# Fitting a minibinder to a helical face of YtfE

The surface in question was a helical face of the iron-sulfur cluster repair protein YtfE from Yersinia pseudotuberculosis serotype O:3, where a nonpolar patch lay among glutamates and basic residues. A 67-residue minibinder covered it. Nothing here was measured: all structures and outcomes came from computational prediction.

Target sequence: MDYRNQSLGALAIAIPRATKLFRQHQLDFCCGGKQTLLRAANKLNLDIDALEAQLSALQTEPHSSEDWQQQPLTNLISFIISRYHDRHREQLPELVLMAEKVERVHGDKPTCPRGLAAELSAILEELTQHMYKEEQILFPMIQRGMGSQASGPIFVMEAEHDAVGQQLDVVKQLTQNVTPPEGACNTWRALYTGINEFITDLMEHIHLENNLLFPRALRGE

Starting binder: MSKTIAELLIEVLEDLVENKNGVKVDESDVKFAKAAYEQGAPGNFSPEQKERFLRLKRIALEELARQ

The predicted pose of the binder on its target:
Amino acid sequence: MDYRNQSLGALAIAIPRATKLFRQHQLDFCCGGKQTLLRAANKLNLDIDALEAQLSALQTEPHSSEDWQQQPLTNLISFIISRYHDRHREQLPELVLMAEKVERVHGDKPTCPRGLAAELSAILEELTQHMYKEEQILFPMIQRGMGSQASGPIFVMEAEHDAVGQQLDVVKQLTQNVTPPEGACNTWRALYTGINEFITDLMEHIHLENNLLFPRALRGE
Amino acid sequence: MSKTIAELLIEVLEDLVENKNGVKVDESDVKFAKAAYEQGAPGNFSPEQKERFLRLKRIALEELARQ
């Protein structure tokens, strides 16, 4: 199978467990899902043969949980809202408060993630508005069978996905790739665990929208 | 090894019950919150249960942030 010439998005759709592999290697399968595996791996100096071997092994695994390619878009939309949109709205306010505490208590330390609470708060505000537009305007259009008429709104949503992806890069910079310093207290460690969960979820969320939902909607499905 | 935010919030609620520092949290609230987190806070919550859970979470978060 020729994995290297397929896009990251297509591979992530065909091999759902590949998204963890891509995340581990910092391959941008969600916003950058149109890149081929070869081009993305070369930019990061990754061993393409090793990646292809790992993808082949994942593809032969007998247990694949969900096949969204075969389900109605209405089911995919409901899943995205309950699994990702609702979870983000619940989790981000917690992360902001925890970040505020960490910055206040550990502000004298060189490893303090100064600016993290402000960045998470900006993400919360922007992502909340983004999800509202999807839930109140775009998703109902798709559910009514009008997705082929939604290229303008979809283009805007994809641009907003790019913007939040850049904000995640700032979060990673502020937190040394979400790695708690040695000796970090329980609150600090729990904050970074929560941030890792949020980033993981957001990348899966954007992947499903950019690489599966939006293309299928545009085809009139 | 690492504690989750949920585990930290439960510990805060337990401390608030034991210290009784003017916060209206009792042992039944702690048991409710533990069960809610263990079950993944499913969508089967009644509106009243959801409001109770969010109130307890807010109380614990605010106390943790104060410390």

Initially, binder helix 1 placed I5 against target M98 and A190, and L8 against target N186 and A190. On binder helix 3, K57 formed salt bridges with target E90 and E94, while L61 and L64 rested on target E94 and M98, respectively. Each round mutated the best binder so far, which I call the template.

## Round 1

Together, I5L, L8F, G43A and A65V improved predicted binding. In helix 1, L5 kept the old contacts and added target G194, plus a backbone hydrogen bond with target E197. The larger F8 left target N186 to lie across R189, A190 and T193. In helix 3, V65 traded alanine's backbone hydrogen bond with target R104 for one with K101, and nestled against target M98 and K101. Loop position 43 stayed off the interface.

Fuller nonpolar coverage plausibly helped, but the pose also shifted and no mutation was isolated. All four entered the template.

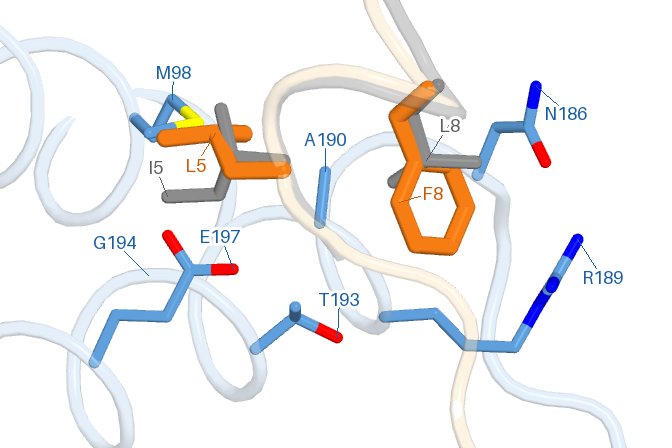
I5L and L8F with target M98, N186, R189, A190, T193, G194 and E197 (old binder overlaid on the new pose; old side chains gray, new ones orange, target residues blue). Throughout, dashed lines are the polar contacts of just the one model drawn; the description keeps to bonds found in a majority of the models.

## Round 2

V23L with K57R: essentially no change in predicted binding. Loop position 23 made no lasting contact either way. On helix 3, R57 kept the salt bridge to target E94, lost the one to E90 and approached the like charge of target R87. The template stayed.

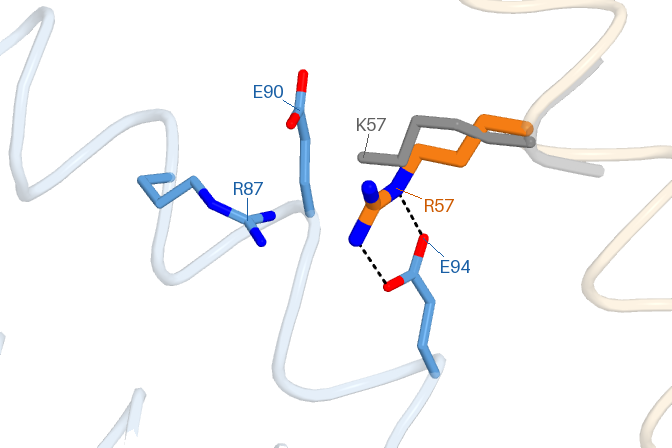
K57R with target R87, E90 and E94.

## Round 3

After K34R and G40E, the binder roughly matched the template in expected affinity. Position 34, on helix 2, remained out of contact. In the loop, G40 had only grazed target R87, whereas E40 made a backbone hydrogen bond with it. Binder M1 and S2 also reached the target, but the extra contacts brought no evident benefit, and neither mutation was kept.

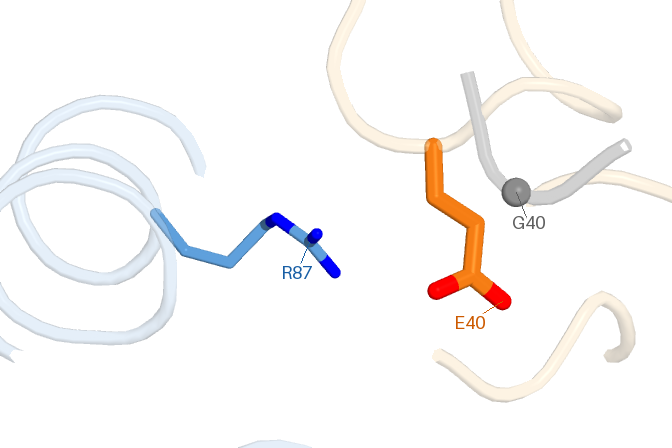
G40E with target R87.

## Round 4

The combination of F8E, G40D, A41Y and V65Y was strongly unfavorable for modelled binding. No reliable pose emerged, so only the old contacts offered clues. F8E put a charge where a ring had covered target A190, and V65Y may have been too bulky beside target M98 and K101. Loop positions 40 and 41 had merely brushed target R87. The set was discarded.

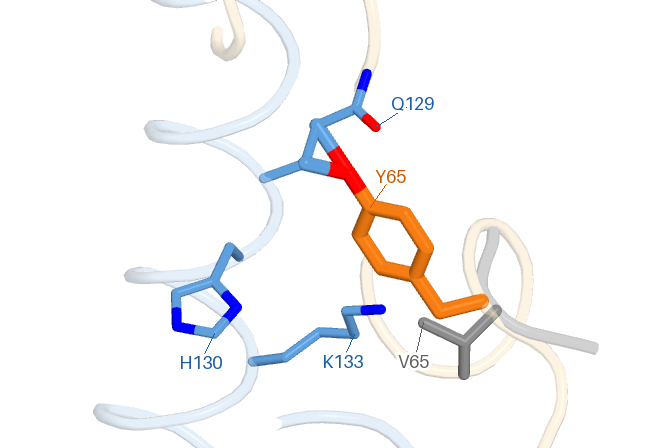
V65Y with target Q129, H130 and K133, the old binder overlaid on the new pose.

## Round 5

G40E, A41D and S46T had no appreciable effect on computed binding. The previously peripheral loop now engaged, with E40 making backbone hydrogen bonds to target R83 and R87, and D41 a hydrogen bond to target S82. Loop position 46 stayed clear. Meanwhile, binder K57 lost its salt bridge to target E94, so gains and losses may have cancelled. The template was unchanged.

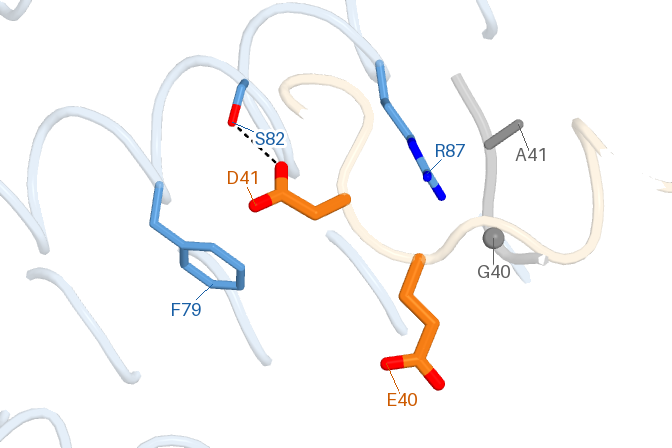
G40E and A41D with target F79, S82 and R87.

## Round 6

L5N, L61V and V65E: a far worse binder by prediction, and one that could not be placed with confidence. All three original side chains, on helices 1 and 3, had touched target M98. Making one polar, one smaller and one charged probably undermined that hydrophobic cluster, though the blame could not be divided. None was retained.

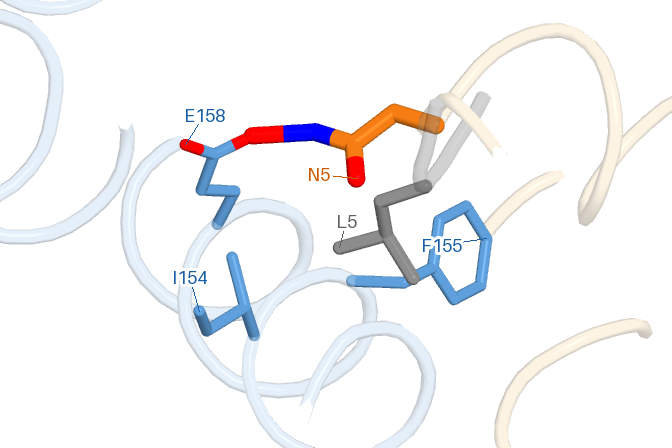
L5N with target I154, F155 and E158, the old binder overlaid on the new pose.

## Round 7

After L61N and Q67D, predicted affinity was about level with the template's. On helix 3, L61 had lain against target E94, L97 and M98, while N61 reached only E94. The terminal position 67 made glancing contacts before and after. Leucine thus seemed dispensable at 61, but the template stood.

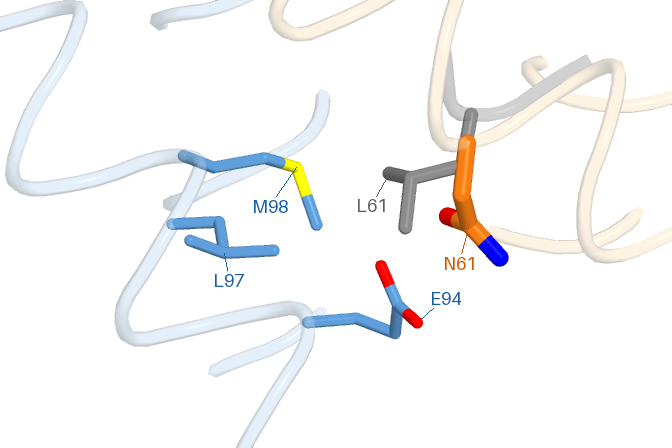
L61N with target E94, L97 and M98.

## Round 8

S46T with K57R was favorable for predicted binding. Loop position 46 still had no stable contact. Where lysine had bridged target E90 and E94, R57 both paired with E94 and packed against it, as a long cationic side chain can. However, each mutation had already appeared in a neutral round, and the contacts did not really explain why this pairing did better. Both joined the template.

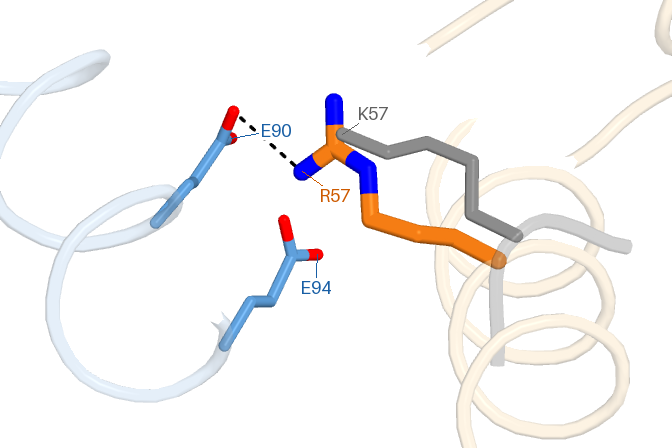
K57R with target E90 and E94.

## Round 9

K3Y and R66E sharply weakened modelled binding, leaving no trustworthy pose. Loop residue K3 had only skimmed target T193, and R66 on helix 3 had scarcely met target K101. Such slight contacts did not account for the loss, although the more negative net charge might have mattered. Both were dropped.

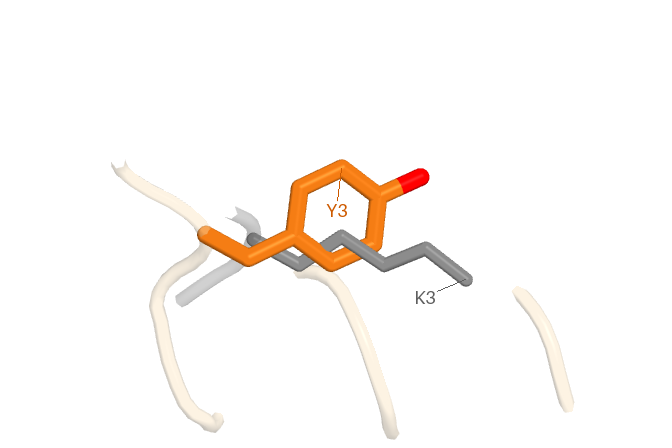
K3Y, with no target residue near enough to draw.

## Round 10

A41D with F53Y: no real change in computed binding. Loop position 41 lost its faint touch on target R87, and neither ring at position 53, on helix 3, held a steady contact. Elsewhere, binder L64 and V65 gained nonpolar packing, while binder K3 neared the like-charged target R189. The template remained.

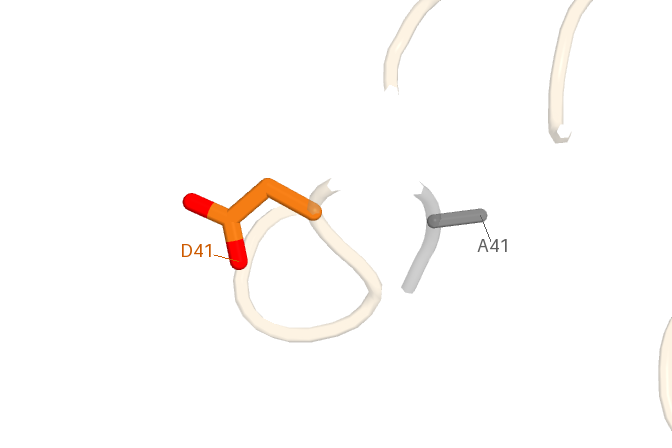
A41D, the old binder overlaid on the new pose, with no target residue near enough to draw.

## Round 11

After G40E and L61V, the binder showed approximate parity with the template in predicted affinity. This time E40 found no lasting partner. The shorter V61 kept target E94 but gave up L97 and M98, which binder V65 and L64 respectively picked up, perhaps compensating. Neither mutation was carried forward.

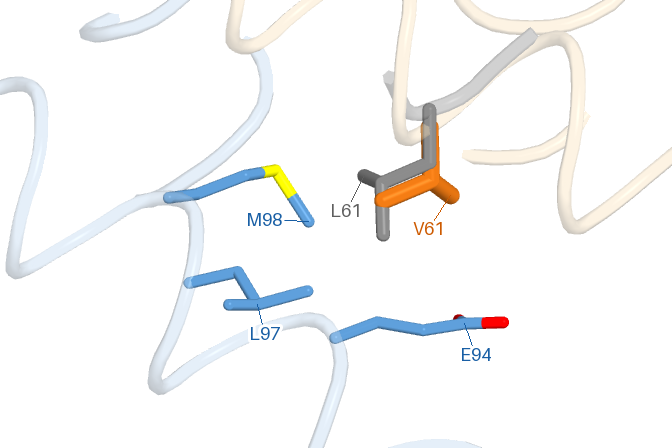
L61V with target E94, L97 and M98.

## Round 12

Together, Q39K, F53Y and L61V were favorable for modelled binding. Position 39, on helix 2, went from no stable contact to grazing target R87. Unlike the phenylalanine, Y53 leaned on target E90 and hydrogen-bonded to it, a natural role for a hydroxyl-bearing ring beside a carboxylate. V61 again kept target E94 and left L97 and M98 to its neighbors.

F53Y and L61V had each featured in neutral rounds, so the gain may have required Q39K or the combination. All three entered the template.

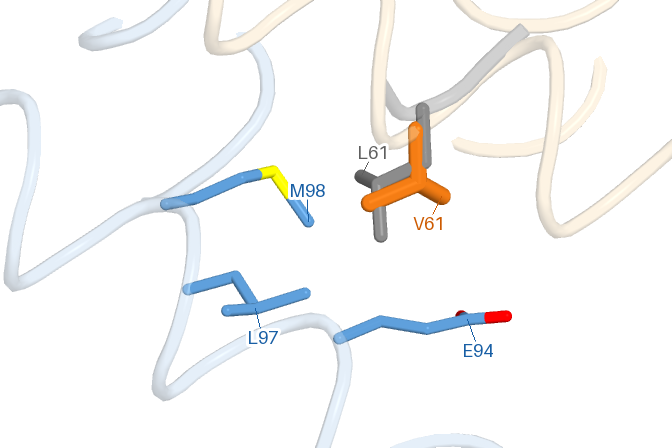
L61V with target E94, L97 and M98.

## Round 13

E38H and A41D had little effect on predicted binding. Position 38, on helix 2, stayed off the target, and D41 came just within reach of target R87. Binder K50 gained a salt bridge to target D86, but binder Y53 let go of target E90, possibly an even trade. The template was kept.

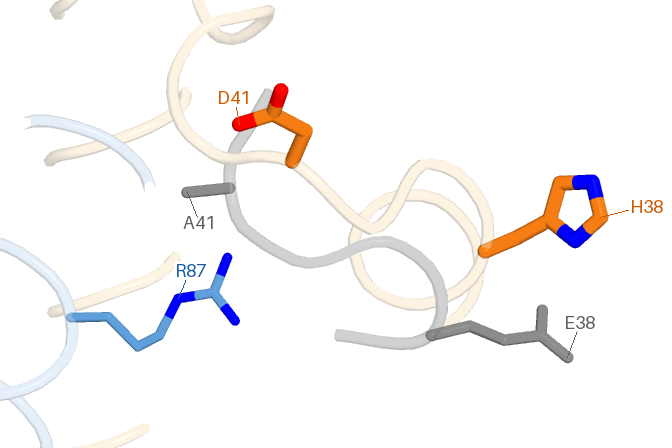
A41D and E38H with target R87, the old binder overlaid on the new pose.

## Round 14

L54K with V65N: about the same expected binding. Both sat on helix 3, where position 54 had no steady contact before or after. Like valine, N65 lay against target M98 and K101, but it replaced packing on target L97 with a hydrogen bond to that residue's backbone. This may have offset binder L5 and L64 losing touch with target M98. Neither mutation was adopted.

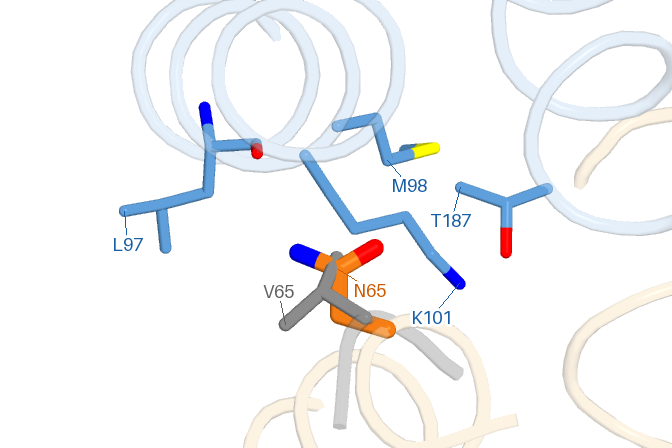
V65N with target L97, M98, K101 and T187.

## The final design and what YtfE wants

The best design came from round 12 and carried I5L, L8F, Q39K, G43A, S46T, F53Y, K57R, L61V and A65V. It was predicted to bind far better than the starting binder, with moderate confidence in its interface.

Final binder: MSKTLAEFLIEVLEDLVENKNGVKVDESDVKFAKAAYEKGAPANFTPEQKERYLRLRRIAVEELVRQ

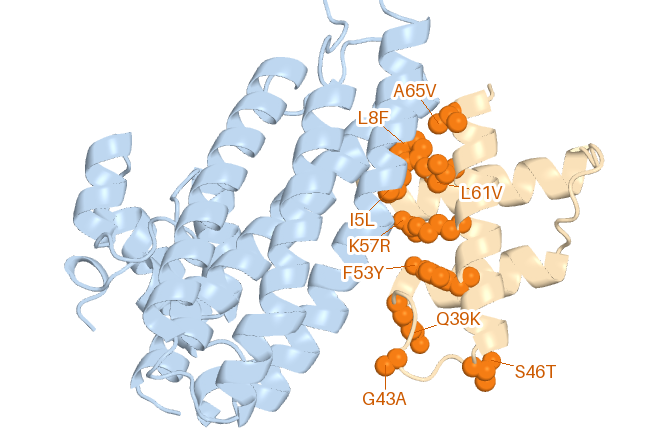
The final complex, with the target pale blue, the binder pale orange and side chains changed from the start as orange spheres.

The predictions favored hydrophobic side chains on binder helix 1: leucine at 5 over target M98, A190 and G194, and phenylalanine at 8 across target N186, R189, A190 and T193. On helix 3, they favored L64 against target M98 and T187, and a compact residue at 65 beside target L97, M98 and K101. Target E90 and E94 were matched by a positive charge at binder position 57 and a hydrogen-bonding tyrosine at 53, while position 61 tolerated leucine, valine or asparagine.

The predictions argued against sets that put polar or charged residues at binder position 5 or 8 along with a bulky or acidic one at 65, and against K3Y with R66E. Extra hydrogen bonds from the loop around binder position 40 brought no predicted gain. Because mutations always came in groups, each single-position preference remained an inference.